# A helical minibinder for a PH domain-containing protein

The target is a PH domain-containing protein from unclassified Halobacteriales, and the sequence shown may be one domain of it. The binding site spans helices, strands and adjoining loops. The binder has 76 residues and meets this surface with two helices.

Target sequence: MVEGIEDGPDEERLAANAEREKDAWARTLADMKTRAEAYEEEDWETIAVPAGHTAAAHPEAGSSDRFGFVHTLPGNYAATIREAIGEKDFPEYDVFRASTDGRVFLVTELLDPDSRTAILLAGSYELRTAEPLVAAAEESGVCHTHLRTLDGTHLGSFEHDDYEKFVPRIDSFRE

Starting binder: QKEKKEEYRKLEEELIEKHMIFNDLMEELFEMAEKRRKGKDGSFDKKIFKYIKKDAKKVNKEINELADRIEELEKQ

Predicted structure:
Amino acid sequence: MVEGIEDGPDEERLAANAEREKDAWARTLADMKTRAEAYEEEDWETIAVPAGHTAAAHPEAGSSDRFGFVHTLPGNYAATIREAIGEKDFPEYDVFRASTDGRVFLVTELLDPDSRTAILLAGSYELRTAEPLVAAAEESGVCHTHLRTLDGTHLGSFEHDDYEKFVPRIDSFRE
Amino acid sequence: QKEKKEEYRKLEEELIEKHMIFNDLMEELFEMAEKRRKGKDGSFDKKIFKYIKKDAKKVNKEINELADRIEELEKQ
């Protein structure tokens, strides 16, 4: 009887958007798994973690002067991540990303070649929330990746010199 | 073999759905925390914030359980 919510195009459009986001996330996780397997075949110790939440944090919004992407990780990864980081520097990084419907889906690779350790992080963020990060990165020349748990425990911070790996170019940021 | 493939696929789909729910809860917690830092009315948000945080912790536990089950299947 009341199955028929007469929502028409708006409800169908919202359902289609949600499905596209689920599909994009699934592809992101698959890409992360494929990359992890490639590193493992080359004898890297590899930790691949889907972040529960990723935010482009402006210095104003965060507790740190180091503006960047804050990944909140599921708590069961905390010990594994701390052990993998240890006292390593992770001097190299790479990012693979795709955009859909104003959301950026990315896999961040944090790499320590000396120990052959890789930490791969799958995340997504709303592109429009990155404008302050871009402004800060263009001024300072750096951006960061920060890892924390749900309860706010800090796991690590990593400096990057090329924010464009994380954020697609949008002319609107320049206006 | 076939049954294992089907169970694996079902678990992965369920994990993706739980992650989407977790992300939605975390987005709301993040927004509420930012409003509290900047607003004077943080007191009425405390109760709702606490409920959402409890829900996020519950979903996080479900995610961990699914991940463990998937890892178990991969070892078989």
């Amino acid at each position: 009887m009341v199955e028929g919510i007469e929502d028409g195009p708006d409800e169908e459009r919202l359902a289609a958007n949600a499905e596209r986001e689920k599909d994009a996330w699934a592809r992101t996780l698959a890409d992360m798994k494929t990359r992890a397997e490639a590193y493992e075949e080359e004898d890297w110790e590899t930790i691949a973690v889907p972040a529960g939440h990723t935010a482009a944090a402006h210095p104003e919004a965060g507790s740190s002067d180091r503006f960047g992407f804050v990944h909140t990780l599921p708590g069961n990864y905390a010990a594994t991540i701390r052990e993998a980081i240890g006292e390593k520097d992770f001097p190299e990084y790479d990012v693979f990303r795709a955009s859909t419907d104003g959301r950026v889906f990315l896999v961040t690779e944090l790499l320590d070649p000396d120990s052959r350790t890789a930490i791969l992080l799958a995340g997504s963020y709303e592109l429009r929330t990155a404008e302050p990060l871009v402004a800060a990165a263009e001024e300072s020349g750096v951006c960061h990746t920060h890892l924390r748990t749900l309860d706010g425990t800090h796991l690590g911070s990593f400096e990057h010199d090329d924010y464009e790996k994380f954020v697609p170019r949008i002319d609107s940021f320049r206006e | 073999q076939k049954e294992k493939k089907e169970e694996y696929r079902k678990l992965e789909e369920e994990l993706i759905e739980k992650h989407m729910i977790f992300n939605d809860l975390m987005e709301e917690l993040f927004e509420m925390a930012e409003k509290r830092r900047k607003g004077k009315d943080g007191s009425f948000d405390k109760k709702i914030f606490k409920y959402i945080k409890k829900d996020a912790k519950k979903v996080n536990k479900e995610i961990n359980e699914l991940a463990d089950r998937i890892e178990e299947l991969e070892k078989q």

All structures here are computer models, and every effect on binding is predicted from them rather than measured. Each design mutates the binder and is compared with the baseline, the best design up to that point.

1. Tryptophan in place of Ile16, serine in place of His19 and tyrosine in place of Glu34, all in the first helix, are expected to reduce affinity sharply. In the baseline, Ile16 rests against target Trp25 and Ala26. His19 touches target Trp25 and Gly52 and hydrogen-bonds to the Ala51 backbone, while Glu34 has no lasting partner. The mutant cannot be placed reliably on the target, perhaps because both neighbors of target Trp25 change size at once.

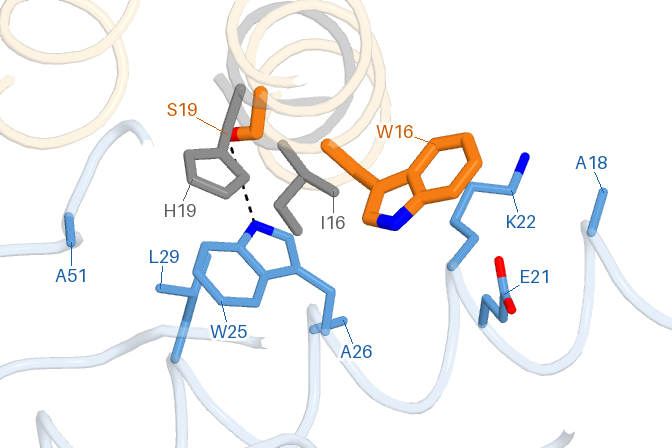
Tryptophan in place of Ile16 and serine in place of His19 near target Trp25, Ala26 and Ala51, with old side chains gray, new ones orange and target residues blue. Throughout, dashed lines are the polar contacts of just the one model drawn; a bond that most other predictions lack is treated as absent in the text.

2. Asparagine in place of Ile16, aspartate in place of Glu27 and leucine in place of Asn60 are predicted to be deleterious. The first makes a nonpolar contact polar, and the second shortens the side chain that forms a salt bridge with target Arg103. Asn60, in the second helix, only grazes target Pro74 and Gly75. No dependable binding mode emerges, so the cause remains open.

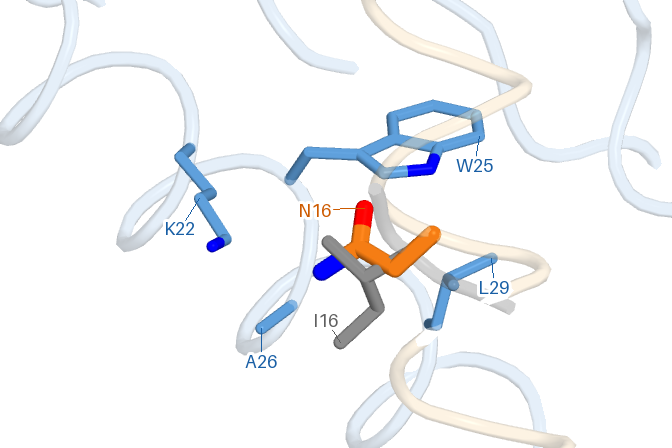
Asparagine in place of Ile16, beside target Lys22, Trp25, Ala26 and Leu29.

3. With leucine in place of His19, the modelled interaction gets stronger. Leucine keeps the contact with target Trp25 but gives up Gly52 and the hydrogen bond to Ala51. Elsewhere, binder Ile16 reaches target Leu29, Ile63 meets target Pro74, and Asn64 bonds to the target's Gly75 backbone. A nonpolar side chain of moderate size seems to suit the tryptophan and let both helices settle. This design becomes the baseline.

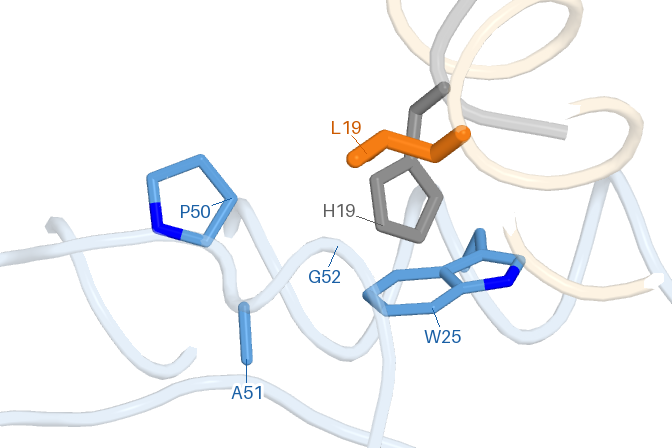
Leucine in place of His19, with target Trp25, Pro50, Ala51 and Gly52.

4. Glutamine in place of Glu62 is predicted to be neutral. Neither side chain holds a contact with the target from this second-helix position, which probably explains why the charge matters little. The baseline stands.

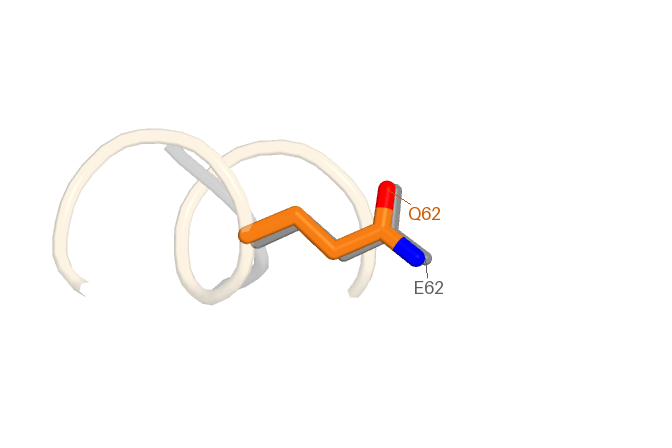
Glutamine in place of Glu62, with no target residue near enough to be drawn.

5. Tyrosine in place of Glu27, together with glutamate in place of Asp68, is computed to be unfavorable. Position 27 trades a glancing contact with target His53 for one with Arg128. Asp68 hydrogen-bonds to target Asn76, whereas the longer glutamate merely brushes it, a plausible source of the loss.

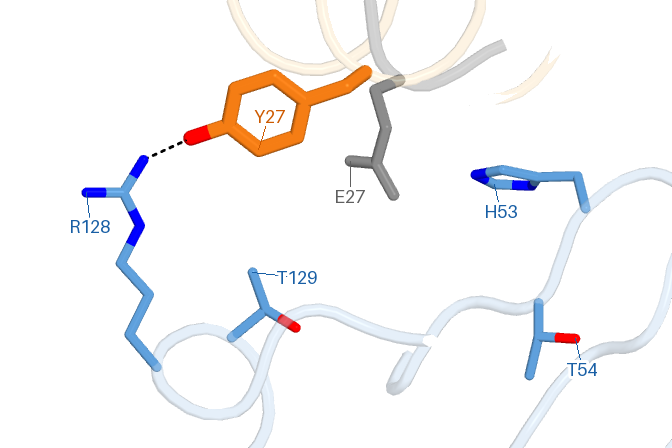
Tyrosine in place of Glu27, near target His53, Thr54, Arg128 and Thr129.

6. Lysine in place of Met20 and tyrosine in place of Met26 are expected to reduce affinity greatly. Met20 lies against target Glu21, Lys22 and Trp25, and Met26 against target His53 and Leu150. The mutant has no trustworthy bound arrangement. A charge at the first position or a rigid ring at the second may fit poorly where flexible, nonpolar methionine serves.

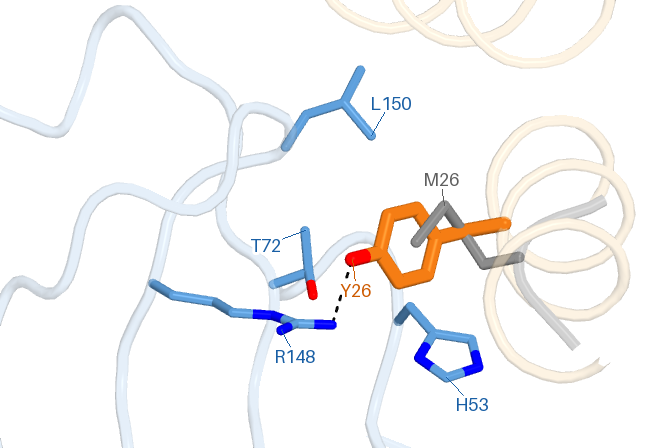
Tyrosine in place of Met26, among target His53, Thr72, Arg148 and Leu150.

7. Glutamine in place of Met20 and serine in place of Asn60 weaken the modelled interaction. Glutamine only skims the target helix that methionine packs against. Serine exchanges contact with target Leu150 for a hydrogen bond to the Gly75 backbone. Although binder Met26 gains target Thr72, Asn64 and Asp68 lose their bonds to target Gly75 and Asn76. The new contacts apparently fail to repay the losses.

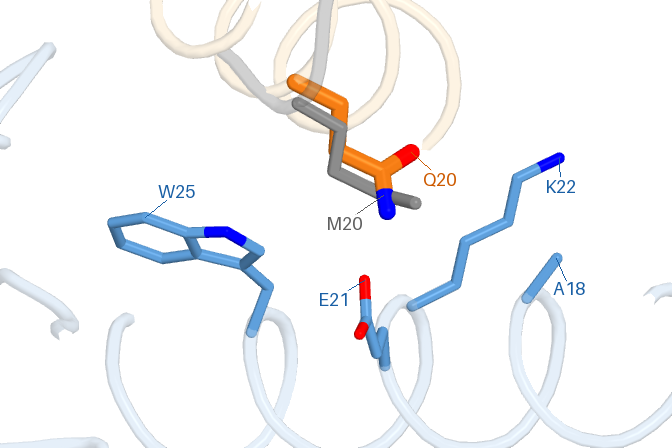
Glutamine in place of Met20, facing target Ala18, Glu21, Lys22 and Trp25.

8. Tryptophan in place of Tyr8, tyrosine in place of Glu17 and glutamine in place of Met26 are predicted to be strongly deleterious. Each removes something from the first helix. Position 8 loses its hydrogen bond to target Lys33, position 17 its salt bridge and packing with target Lys22, and position 26 its contact with target Leu150, though His53 remains. Their separate costs are unknown.

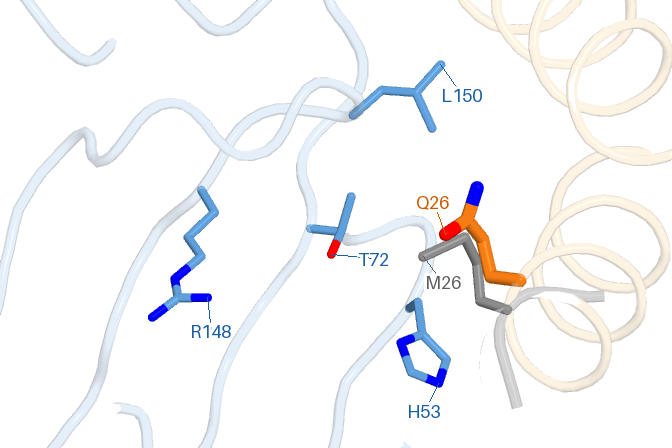
Glutamine in place of Met26, with target His53, Thr72, Arg148 and Leu150.

9. Aspartate in place of Asn23, threonine in place of Glu27 and aspartate in place of Asn60 are expected to enhance affinity. Position 23 goes from loose contacts to a salt bridge with target Arg103, and Thr27 hydrogen-bonds to target His53, which glutamate scarcely reaches. Asp60 leaves target Leu150 to bond with the Gly75 backbone. Serine makes such a bond in the unfavorable design 7, so that bond alone guarantees no gain. All three mutations enter the baseline.

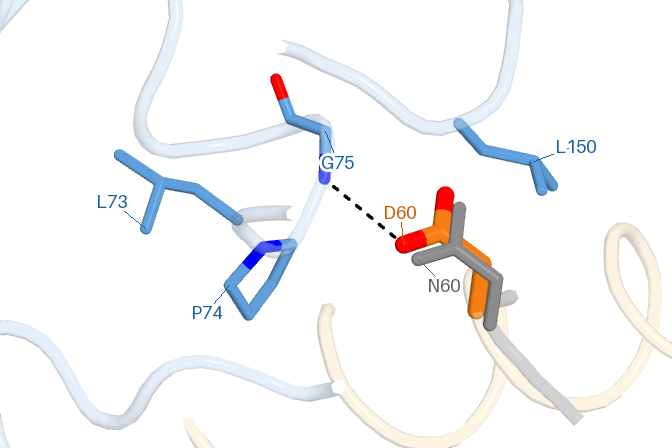
Aspartate in place of Asn60, beside target Leu73, Pro74, Gly75 and Leu150.

10. Alanine in place of Leu19 makes the modelled interaction much weaker. Leucine by now packs against both Trp25 and Pro50 of the target, and with alanine the binder finds no reliable position. A methyl group is presumably too small to span the two rings.

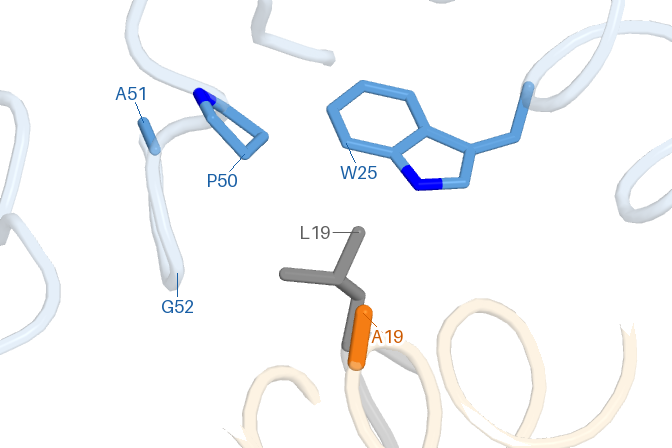
Alanine in place of Leu19, near target Trp25, Pro50, Ala51 and Gly52.

11. Alanine in place of Ile16, with tyrosine in place of both Asp60 and Asn64, is computed to be highly unfavorable. Ala16 keeps target Trp25 and Ala26 but loses Lys22 and Leu29. Tyr64 still touches target Asn76, without the backbone bonds to Gly75 and Asn76. Tyr60 adds packing and backbone bonds around target Leu73, Pro74 and Leu150, and some contacts appear elsewhere. However, binder Glu17 loses its salt bridge and Phe22 parts from target Thr72 and Leu150. The added bulk may be displacing established contacts.

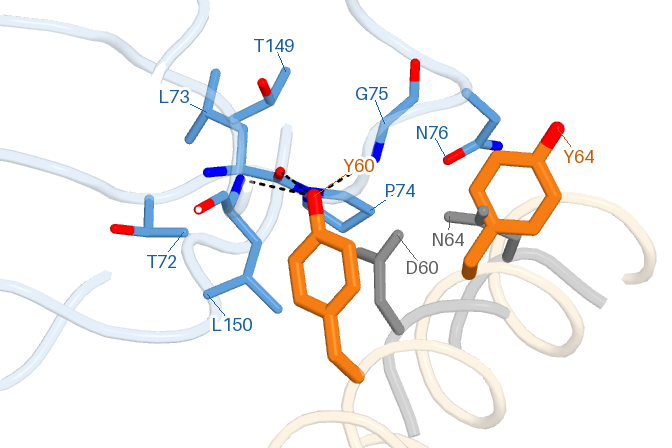
Tyrosine in place of Asp60 and Asn64, along target Leu73, Pro74, Gly75, Asn76 and Leu150.

12. Aspartate in place of Phe30 and glutamine in place of Glu62 are predicted to be beneficial. The ring's packing against target His53, Ala55 and Ala57 gives way to a hydrogen bond with His53. Binder Asp23 also bonds to this histidine as Thr27 lets go, and binder Arg37 reaches the backbone of target Glu60. Gln62 makes no steady contact and is neutral alone in design 4, so Asp30 is the likely cause, suggesting that the histidine prefers a polar partner here. Both mutations are kept.

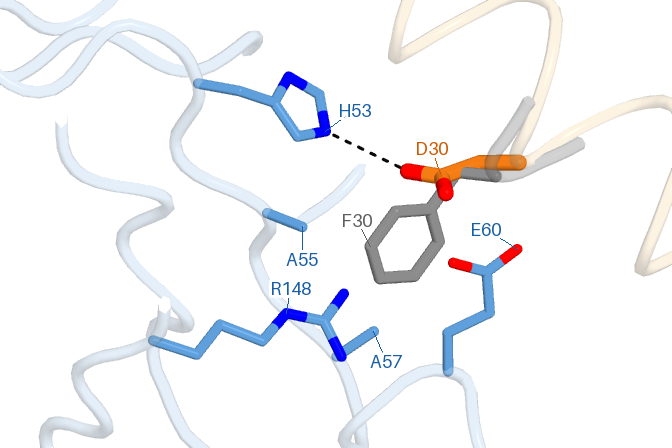
Aspartate in place of Phe30, with target His53, Ala55, Ala57, Glu60 and Arg148.

13. Lysine in place of Glu13, tyrosine in place of Leu19 and phenylalanine in place of Ala56 are expected to reduce affinity severely. Glu13 lies just within reach of target Lys22, Leu19 meets target Trp25 and Pro50, and Ala56 sits against target Leu150. The mutant's placement is uncertain. Charge repulsion and crowding by either new ring are all possible explanations.

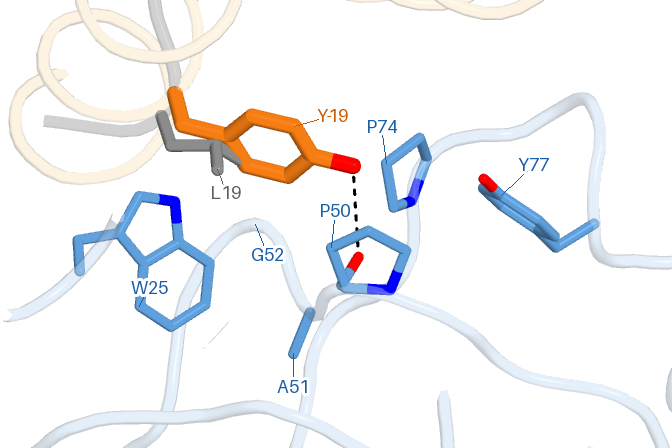
Tyrosine in place of Leu19, among target Trp25, Pro50, Pro74 and Tyr77.

14. Threonine in place of Glu74 leaves predicted affinity essentially unchanged. The salt bridge to target Lys33 dwindles to a light touch, and binder Arg37 loses its bond to target Glu60. These outlying contacts appear to contribute little. The baseline retains glutamate.

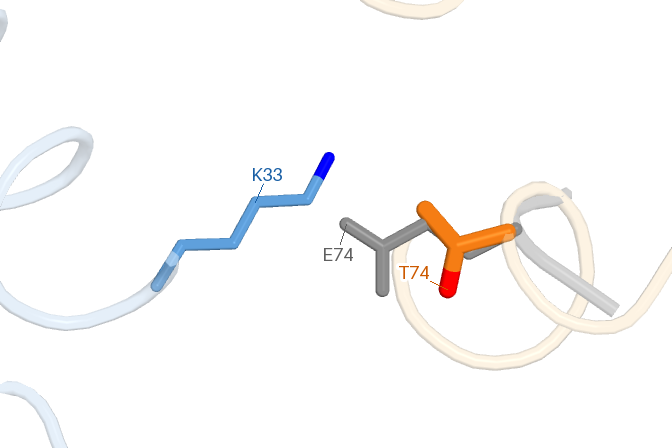
Threonine in place of Glu74, next to target Lys33.

15. Tyrosine in place of Glu13 and leucine in place of Ala67 are computed to be favorable. Tyr13 hydrogen-bonds to target Lys22, which glutamate hardly contacts. Where alanine just brushes target Tyr77, leucine packs against Pro50, Pro74 and Tyr77, plausibly filling a nonpolar hollow. The bond from binder Arg37 is lost. Either mutation could supply the gain, and both are kept.

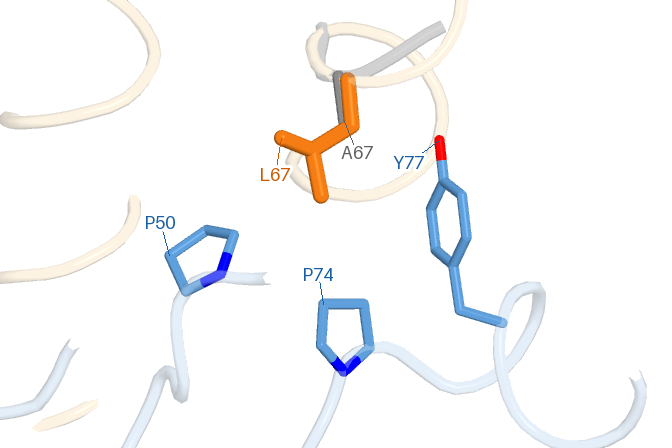
Leucine in place of Ala67, against target Pro50, Pro74 and Tyr77.

Design 15 is the best overall, with a confidently modelled interface and predicted binding far stronger than at the start. It carries Tyr13, Leu19, Asp23, Thr27, Asp30, Asp60, Gln62 and Leu67.

Final binder: QKEKKEEYRKLEYELIEKLMIFDDLMTELDEMAEKRRKGKDGSFDKKIFKYIKKDAKKVDKQINELLDRIEELEKQ

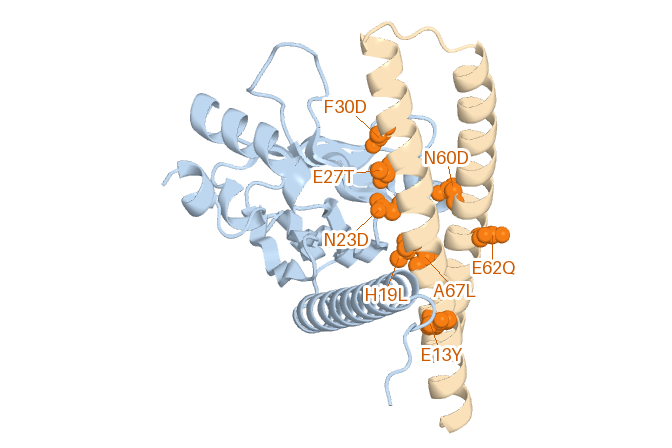
The final complex, with the target pale blue, the binder pale orange and side chains that differ from the start as orange spheres.

The predictions favor a nonpolar core of moderately sized side chains. Binder Ile16, Leu19 and Met20 surround target Trp25, with leucine at 19 the best-supported choice. Binder Phe22, Met26 and Ala56 cover target Leu150, while Ile63 and Leu67 meet target Pro74.

Around this core, the favored polar partners are aspartates at binder positions 23 and 30 for target Arg103 and His53, and Tyr13 and Glu17 for target Lys22. Binder Asp60, Asn64 and Asp68 hydrogen-bond along target Gly75, Asn76 and Tyr77. Binder positions 62 and 74 tolerate the uncharged replacements tried.

The predictions argue against shrinking Leu19. On weaker evidence from combined mutations, they also disfavor replacing Ile16, making Met20 or Met26 polar, and putting large aromatic rings at binder positions 19, 26, 56, 60 or 64.